Engineer: The target is a Flavobacteriaceae SGNH/GDSL hydrolase family protein: MAQQTYLALGDSYSIGEGLKIEKSWPFQLVKSLNSKGFNFDSPNIIAKTGWRTDELIQAIDEKLDDEKQFDLVSLLIGVNNQYQEKSLGQYKREFKELLETAILKSKHKKKGVFVVSIPDYGVTPFAKEKEKTNAIEDLKRYNKFAQKQCQKYGVAFYDITELSAELSQNDDMLIEDRLHPNAKQYGAWVDSFLGNVLEQMNNE

The starting nanobody, numbered sequentially, is: QLQLVESGGGLVQAGGSMRLSCAASRNIEDYEVGWHRQAPGKQRELVAKIMNTNTKYADSVKGRFTISRDNTKNTVYLQMNSLKVEDTAVYYCAASYGLSVPGYWGQGTQVTVSS

Predicted starting complex, target first:
């Protein structure tokens, strides 16, 4: 049985800030896929807390050979473009570039790629203390663009933003920073889209 | 690895002024940088912070303290005016990159305000 490979591209929401890496949602996803009869290796994660779209582009160029491809590729990026007050235009241009790169890094092209929506940190206790009232509306625009681009390219888009917002109203589903999901919330994300990923992998 | 070094602390009489500096080991333009303080027996509290041109101040220092930055010198300043005895604390510079809590801290500088 050939070993299957997964590339997860992102930021703090992919590396699992504040958690052991094995508790991040990419690792939880692989565990769930393997429990269903797949043979994935540990996720290859290119992600770092604080990364914007431009920094992720640079990291992919530095860390991956042009020829390297994966059976599954995920993308979750853009919150730091908003948080660091970079332009929506920069996000739009660079998200499109990252989506195209994700497709090229997939052995199955668009069919092996999925995008996860940006969680709405604007509802968290952290965001209330920081007076980041504009994040909610900004992230709606970011996620709308990402969804439309995924539709255009035929790439799966898994929207966890409302789920995450519901779970992030209090500390029960957040780590100690009162901002980032804990392992239980990431598990809820995976549970919400696992069936769709199984369908993607079975149709390859 | 970002390093932060505070300077400018010391003894000052109530009503006086003092300027703290936080020198960073590299460019900090994209960081959120803040000053925190910890008085004896108290928890550390945010005093002021800056990202780009946006600033925020604790209510207890509004109108008396000003945070500013000079990206060409990789330095953030805290100008403290009309100092009060209750401003006595160790002042720490802290920085975060992106959507996160501060991950980089200086060693602190003592500010003592005498009556």
């Amino acid at each position: 049985m050939a070993q299957q490979t997964y590339l997860a591209l992102g930021d703090s929401y992919s590396i699992g800030e504040g958690l052991k890496i094995e508790k991040s949602w990419p690792f939880q996803l692989v565990k769930s896929l393997n429990s269903k009869g797949f043979n994935f290796d540990s996720p290859n994660i290119i992600a770092k807390t604080g990364w914007r779209t431009d920094e992720l582009i640079q990291a992919i160029d530095e860390k991956l050979d042009d020829e390297k491809q994966f059976d599954l590729v995920s993308l979750l990026i853009g919150v730091n473009n908003q948080y660091q007050e970079k332009s929506l235009g920069q996000y739009k241009r660079e998200f499109k570039e990252l989506l195209e790169t994700a497709i090229l890094k997939s052995k199955h092209k668009k069919k092996g790629v999925f995008v996860v929506s940006i969680p709405d940190y604007g509802v968290t206790p952290f965001a209330k203390e920081k007076e980041k009232t504009n994040a909610i509306e900004d992230l709606k625009r970011y996620n709308k663009f990402a969804q439309k681009q995924c539709q255009k390219y035929g790439v799966a888009f898994y929207d966890i933003t409302e789920l995450s917002a519901e779970l992030s109203q209090n500390d029960d589903m957040l780590i100690e920073d009162r901002l980032h999901p804990n392992a239980k919330q990431y598990g809820a994300w995976v549970d919400s889209f696992l069936g769709n990923v199984l369908e993607q992998m079975n149709n390859e | 690895q970002l390093q932060l070094v505070e300077s400018g602390g010391g003894l000052v009489q109530a009503g006086g002024s003092m300027r703290l500096s936080c020198a960073a080991s590299r460019n900090i333009e994209d960081y959120e940088v803040g000053w925190h303080r910890q008085a004896p027996g108290k928890q550390r509290e945010l005093v002021a912070k800056i990202m780009n041109t946006n600033t925020k101040y604790a209510d207890s220092v509004k109108g008396r303290f000003t945070i500013s930055r000079d990206n060409t010198k990789n330095t953030v300043y805290l100008q403290m005016n009309s100092l009060k005895v209750e401003d006595t604390a160790v002042y720490y510079c802290a920085a975060s990159y992106g959507l996160s809590v501060p991950g980089y801290w200086g060693q602190g500088t003592q500010v003592t305000v005498s009556s």

Nothing here is measured; all structures and binding effects are computed predictions.

Compare P102Y, in CDR3, with the starting design: which is predicted to bind more tightly?

Analyst: The variant, which becomes the running best. Pro102 makes no steady contact, while the larger Tyr102 grazes the target's Lys130. The binder's Leu99 also gains packing against target Tyr13, so the benefit may be partly indirect.

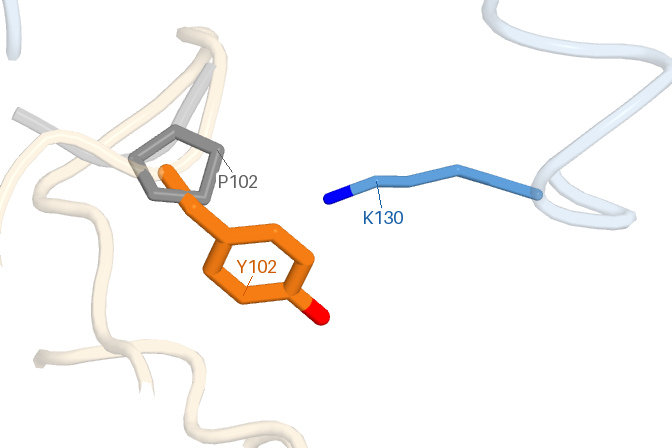
P102Y near target Lys130, with the old side chain gray, the new one orange and target residues blue. These views use one predicted model apiece and draw its polar contacts as dashes; the text follows the consensus of the predictions, so the two can differ.

Engineer: Classify the predicted effect of N52T, in CDR2: is binding increased, decreased or unchanged?

Analyst: Sharply decreased, so Asn52 stays. It hydrogen-bonds to target Glu85, whereas the threonine variant cannot be placed reliably on the target, leaving the cause uncertain.

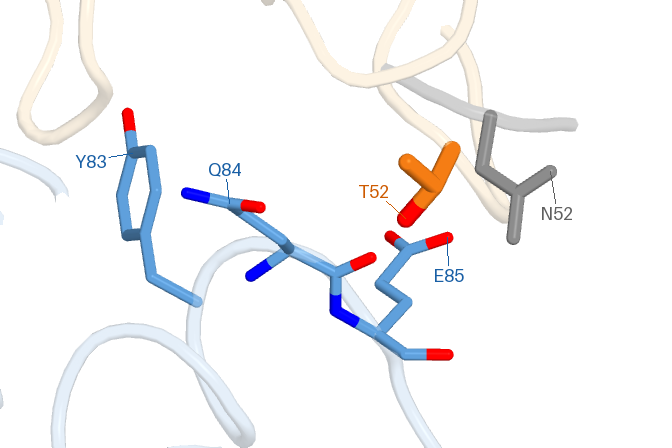
N52T laid onto the earlier design's pose, near target Tyr83, Gln84 and Glu85.

Engineer: Up, down or flat: how does D30I, in CDR1, affect modelled binding?

Analyst: Far down, and it is dropped. Asp30 forms salt bridges with target Arg52 and Lys86. Isoleucine yields no dependable binding arrangement, plausibly because a hydrocarbon side chain offers those basic residues no polar partner.

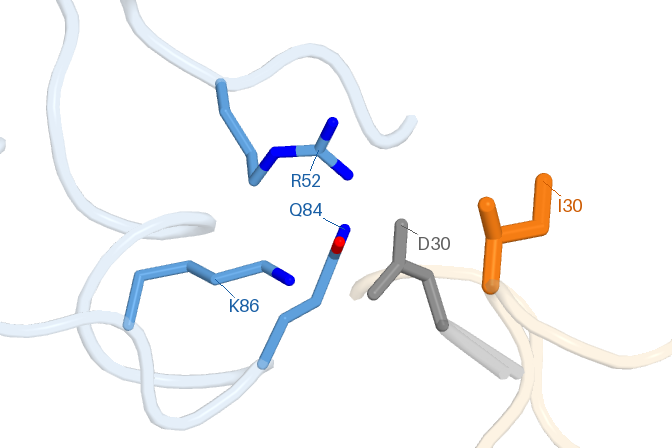
D30I near target Arg52, Gln84 and Lys86.

Engineer: Should I expect S100F, in CDR3, to boost binding?

Analyst: No, expect little difference. Ser100 only brushes the target. Phenylalanine rests against target Glu17 and Thr49, but the binder's Val101 loses contact with target Asp177, perhaps cancelling the gain. Ser100 stays.

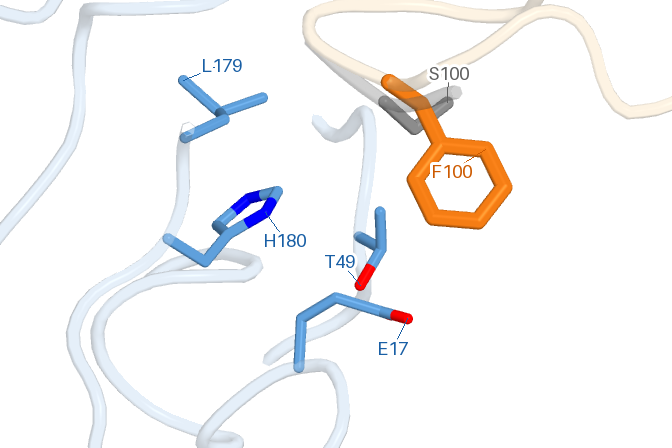
S100F near target Glu17, Thr49, Leu179 and His180.

Engineer: Does D30Q, together with N54S in CDR2, reduce the binder's hold?

Analyst: No, the predicted hold becomes firmer, and both carry forward. Gln30 replaces the salt bridges to target Arg52 and Lys86 with hydrogen bonds, suggesting that polarity suffices there without charge. Ser54 hydrogen-bonds to target Glu85, which Asn54 only skims in the preceding design. Neither change can be credited alone.

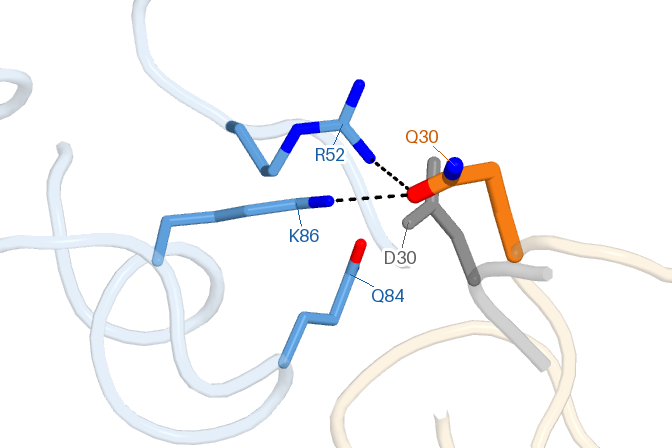
D30Q near target Arg52, Gln84 and Lys86.

Engineer: Where does K49W, in CDR2, land relative to the running best?

Analyst: Far above it in predicted binding, so it is kept. Lys49 hydrogen-bonds to the backbone of target Lys130 but puts two positive charges close together. Tryptophan keeps that bond and lies against target Lys130 and Glu131, so relieved repulsion and added packing probably both help.

Elsewhere, binder Glu32 gains packing with target Tyr83 and a salt bridge to Lys132, and framework Leu46 meets target Lys130. The binder's Met51 and Asn52 lose contacts with target Tyr83 and Gln84, respectively.

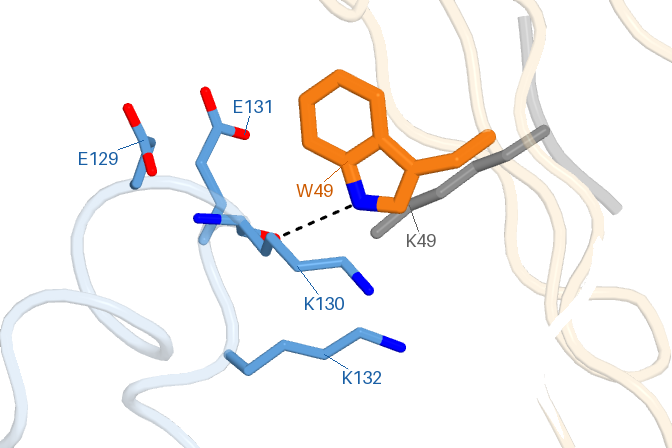
K49W near target Glu129, Lys130, Glu131 and Lys132.

Engineer: Compare V101P, in CDR3, with the running best: which is predicted to bind more tightly?

Analyst: Neither; they look equivalent. Valine and proline are both compact and nonpolar, and both sit against target Asp177. Val101 stays.

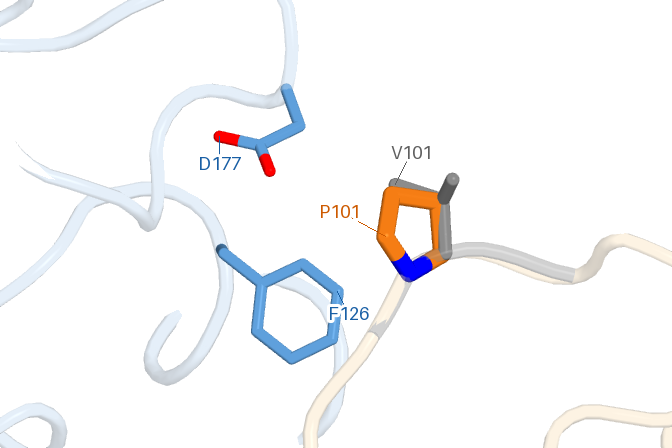
V101P near target Phe126 and Asp177.

Engineer: Classify Q30D with Y102D: is predicted binding increased, decreased or unchanged?

Analyst: Essentially unchanged, and neither is kept. Asp30 trades glutamine's hydrogen bond to target Lys86 for salt bridges with Arg52 and Lys86. Tyr102 by now leans on target Lys130, while Asp102 finds no steady partner. A gain may offset a loss, or both effects may be small.

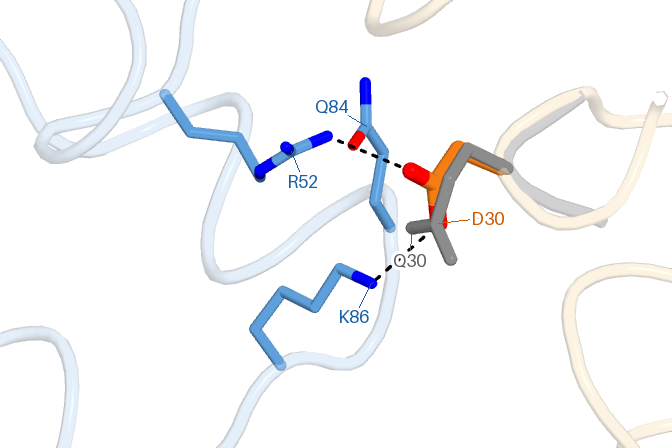
Q30D near target Arg52, Gln84 and Lys86.

Engineer: Up, down or flat: how does N52T with V101P affect computed binding?

Analyst: Flat, so the running best stands. Thr52 retains asparagine's packing against target Glu85 and hydrogen-bonds to the Gln84 backbone, while the backbone of binder Thr53 bonds to Glu85. Pro101 keeps the contact with target Asp177. Threonine's earlier penalty therefore seems to depend on the surrounding binder residues.

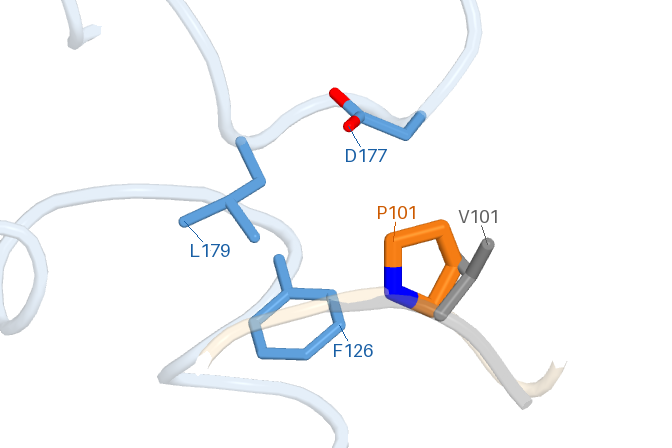
V101P near target Phe126, Asp177 and Leu179.

Engineer: Should I expect Y97R, in CDR3, to boost binding?

Analyst: No, expect a steep decline. Tyr97 fits against target Gly50 and Glu55 and hydrogen-bonds to Arg52 and Glu55. Arginine makes a salt bridge with Glu55, but gives up that packing and brings positive charge beside Arg52, which probably outweighs the bridge. The binder's Gln30, Glu32 and Leu46 lose contacts too. Tyr97 stays.

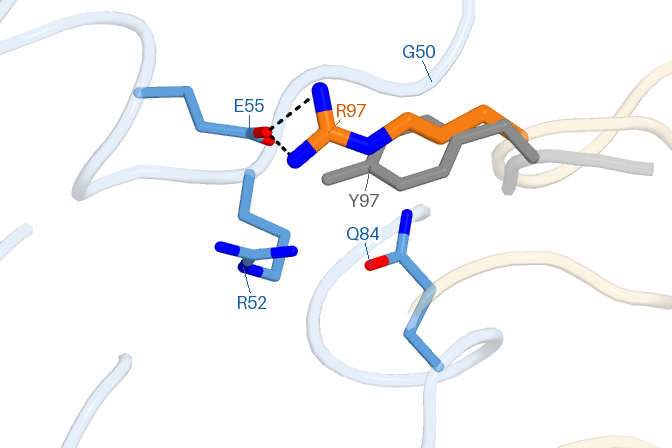
Y97R near target Gly50, Arg52 and Glu55.

Engineer: Does S54D reduce the binder's hold?

Analyst: Yes, the predicted hold is greatly reduced, so Ser54 stays. Serine hydrogen-bonds to target Glu85, whereas aspartate sets a negative charge beside it, and the two likely repel. Binder Met51 and Asn52 gain contacts, but Glu32 and Leu46 lose some.

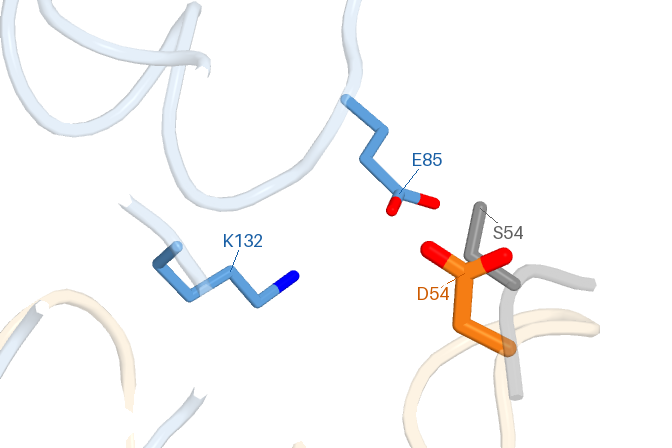
S54D near target Glu85 and Lys132.

Engineer: Where does E32T, in CDR1, with V101T land relative to the running best?

Analyst: Far below it in predicted binding, and both are dropped. Glu32 touches and hydrogen-bonds to target Tyr83 and forms salt bridges with Lys130 and Lys132; the shorter, neutral threonine hardly reaches Tyr83. Binder Trp49 and Leu46 also lose their contacts with Lys130. Thr101 keeps target Asp177 and adds Phe126, so E32T is the likelier cause, though this round does not isolate it.

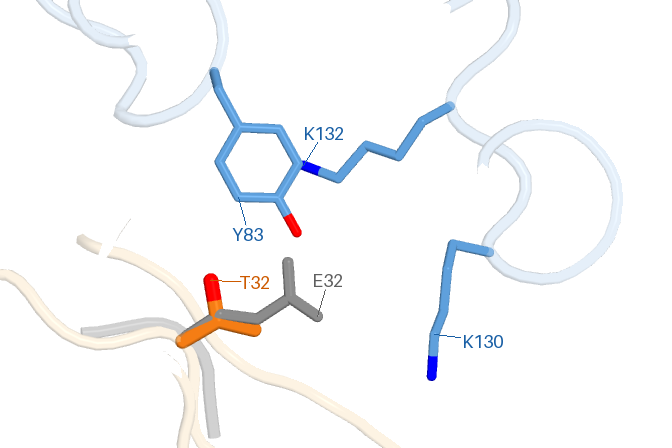
E32T near target Tyr83, Lys130 and Lys132.

Engineer: Compare S54G plus Y97R with the running best: which is predicted to bind more tightly?

Analyst: The running best, by a wide margin, so it stands. Glycine lacks the hydroxyl that Ser54 offers target Glu85, and Arg97 again swaps tyrosine's fit for a salt bridge to target Glu55 close to the positive Arg52. Y97R alone already costs heavily, so glycine's share is unclear.

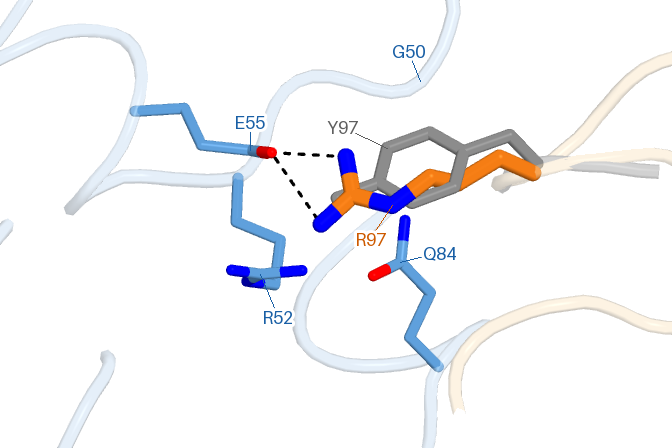
Y97R near target Gly50, Arg52, Glu55 and Gln84.

Engineer: Classify K56N, in CDR2: is modelled binding increased, decreased or unchanged?

Analyst: About unchanged, and Lys56 stays. Lysine lies along target Glu131 and Lys132 and hydrogen-bonds to the Glu131 backbone. Asparagine still touches and bonds to Glu131, while binder Trp49 picks up Lys132, which may compensate.

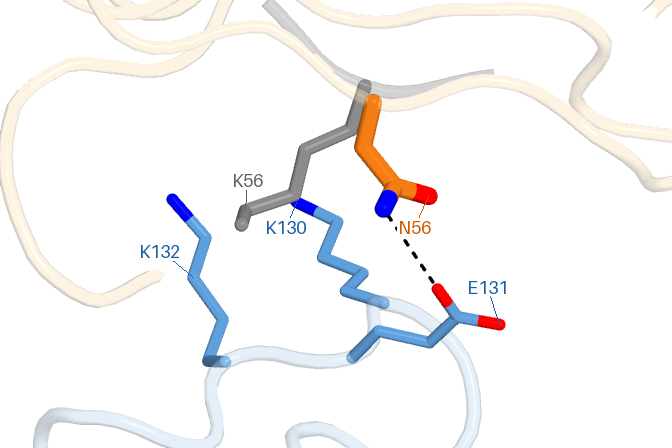
K56N near target Lys130, Glu131 and Lys132.

Engineer: Up, down or flat: how does Y57K, in CDR2, with Y97K affect predicted binding?

Analyst: Down, and neither is kept. Either residue at position 57 merely grazes target Glu131. Lys97, like arginine, loses tyrosine's packing and pairs with target Glu55 while approaching Arg52. Binder Gln30 and Lys56 also lose hydrogen bonds. Position 97 probably drives the decline, but the changes are not separated.

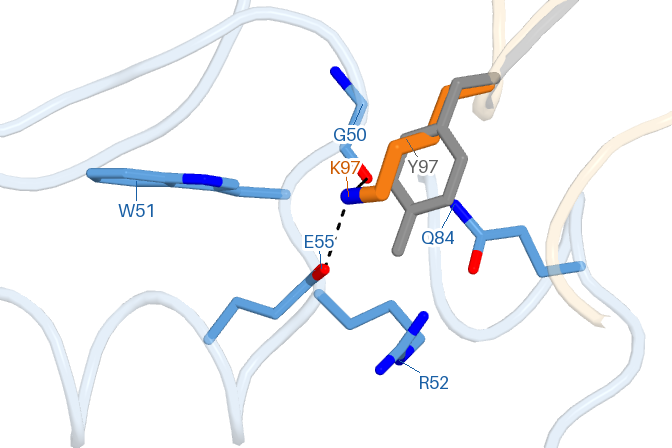
Y97K near target Gly50, Trp51, Arg52 and Glu55.

Engineer: Which design is best overall?

Analyst: The one carrying D30Q, K49W, N54S and P102Y, predicted to bind far better than the start: QLQLVESGGGLVQAGGSMRLSCAASRNIEQYEVGWHRQAPGKQRELVAWIMNTSTKYADSVKGRFTISRDNTKNTVYLQMNSLKVEDTAVYYCAASYGLSVYGYWGQGTQVTVSS

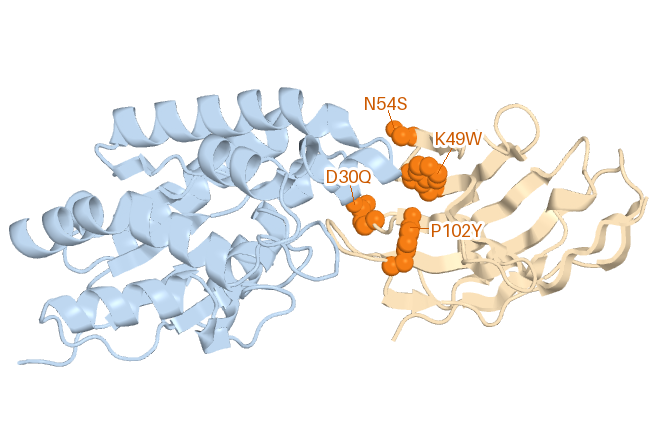
The final complex, with the target pale blue, the binder pale orange and side chains that differ from the start as orange spheres.

Engineer: What does this target want from a binder?

Analyst: The predictions favor tryptophan at binder position 49 against target Lys130 and Glu131, glutamate at 32 pairing with Lys130 and Lys132, and tyrosine at 97 bonding to both Arg52 and Glu55. They also favor a hydrogen-bond acceptor at 30 facing target Lys86, and a small neutral donor at 54 facing Glu85.

Binder Leu99 sits among target Tyr13, Val79, Tyr83, Tyr121, Phe126 and Leu179, suggesting a hydrophobic anchor, although no round varies it. Tyrosine is preferred over proline at 102, while 56, 100 and 101 tolerate some variation.

The predictions argue against positive charge at 49 or 97, negative charge at 54, isoleucine at 30 and probably a short neutral residue at 32. Where opposite target charges sit side by side, they favor a neutral aromatic that packs and hydrogen-bonds over a positive side chain that attracts one neighbor and repels the other.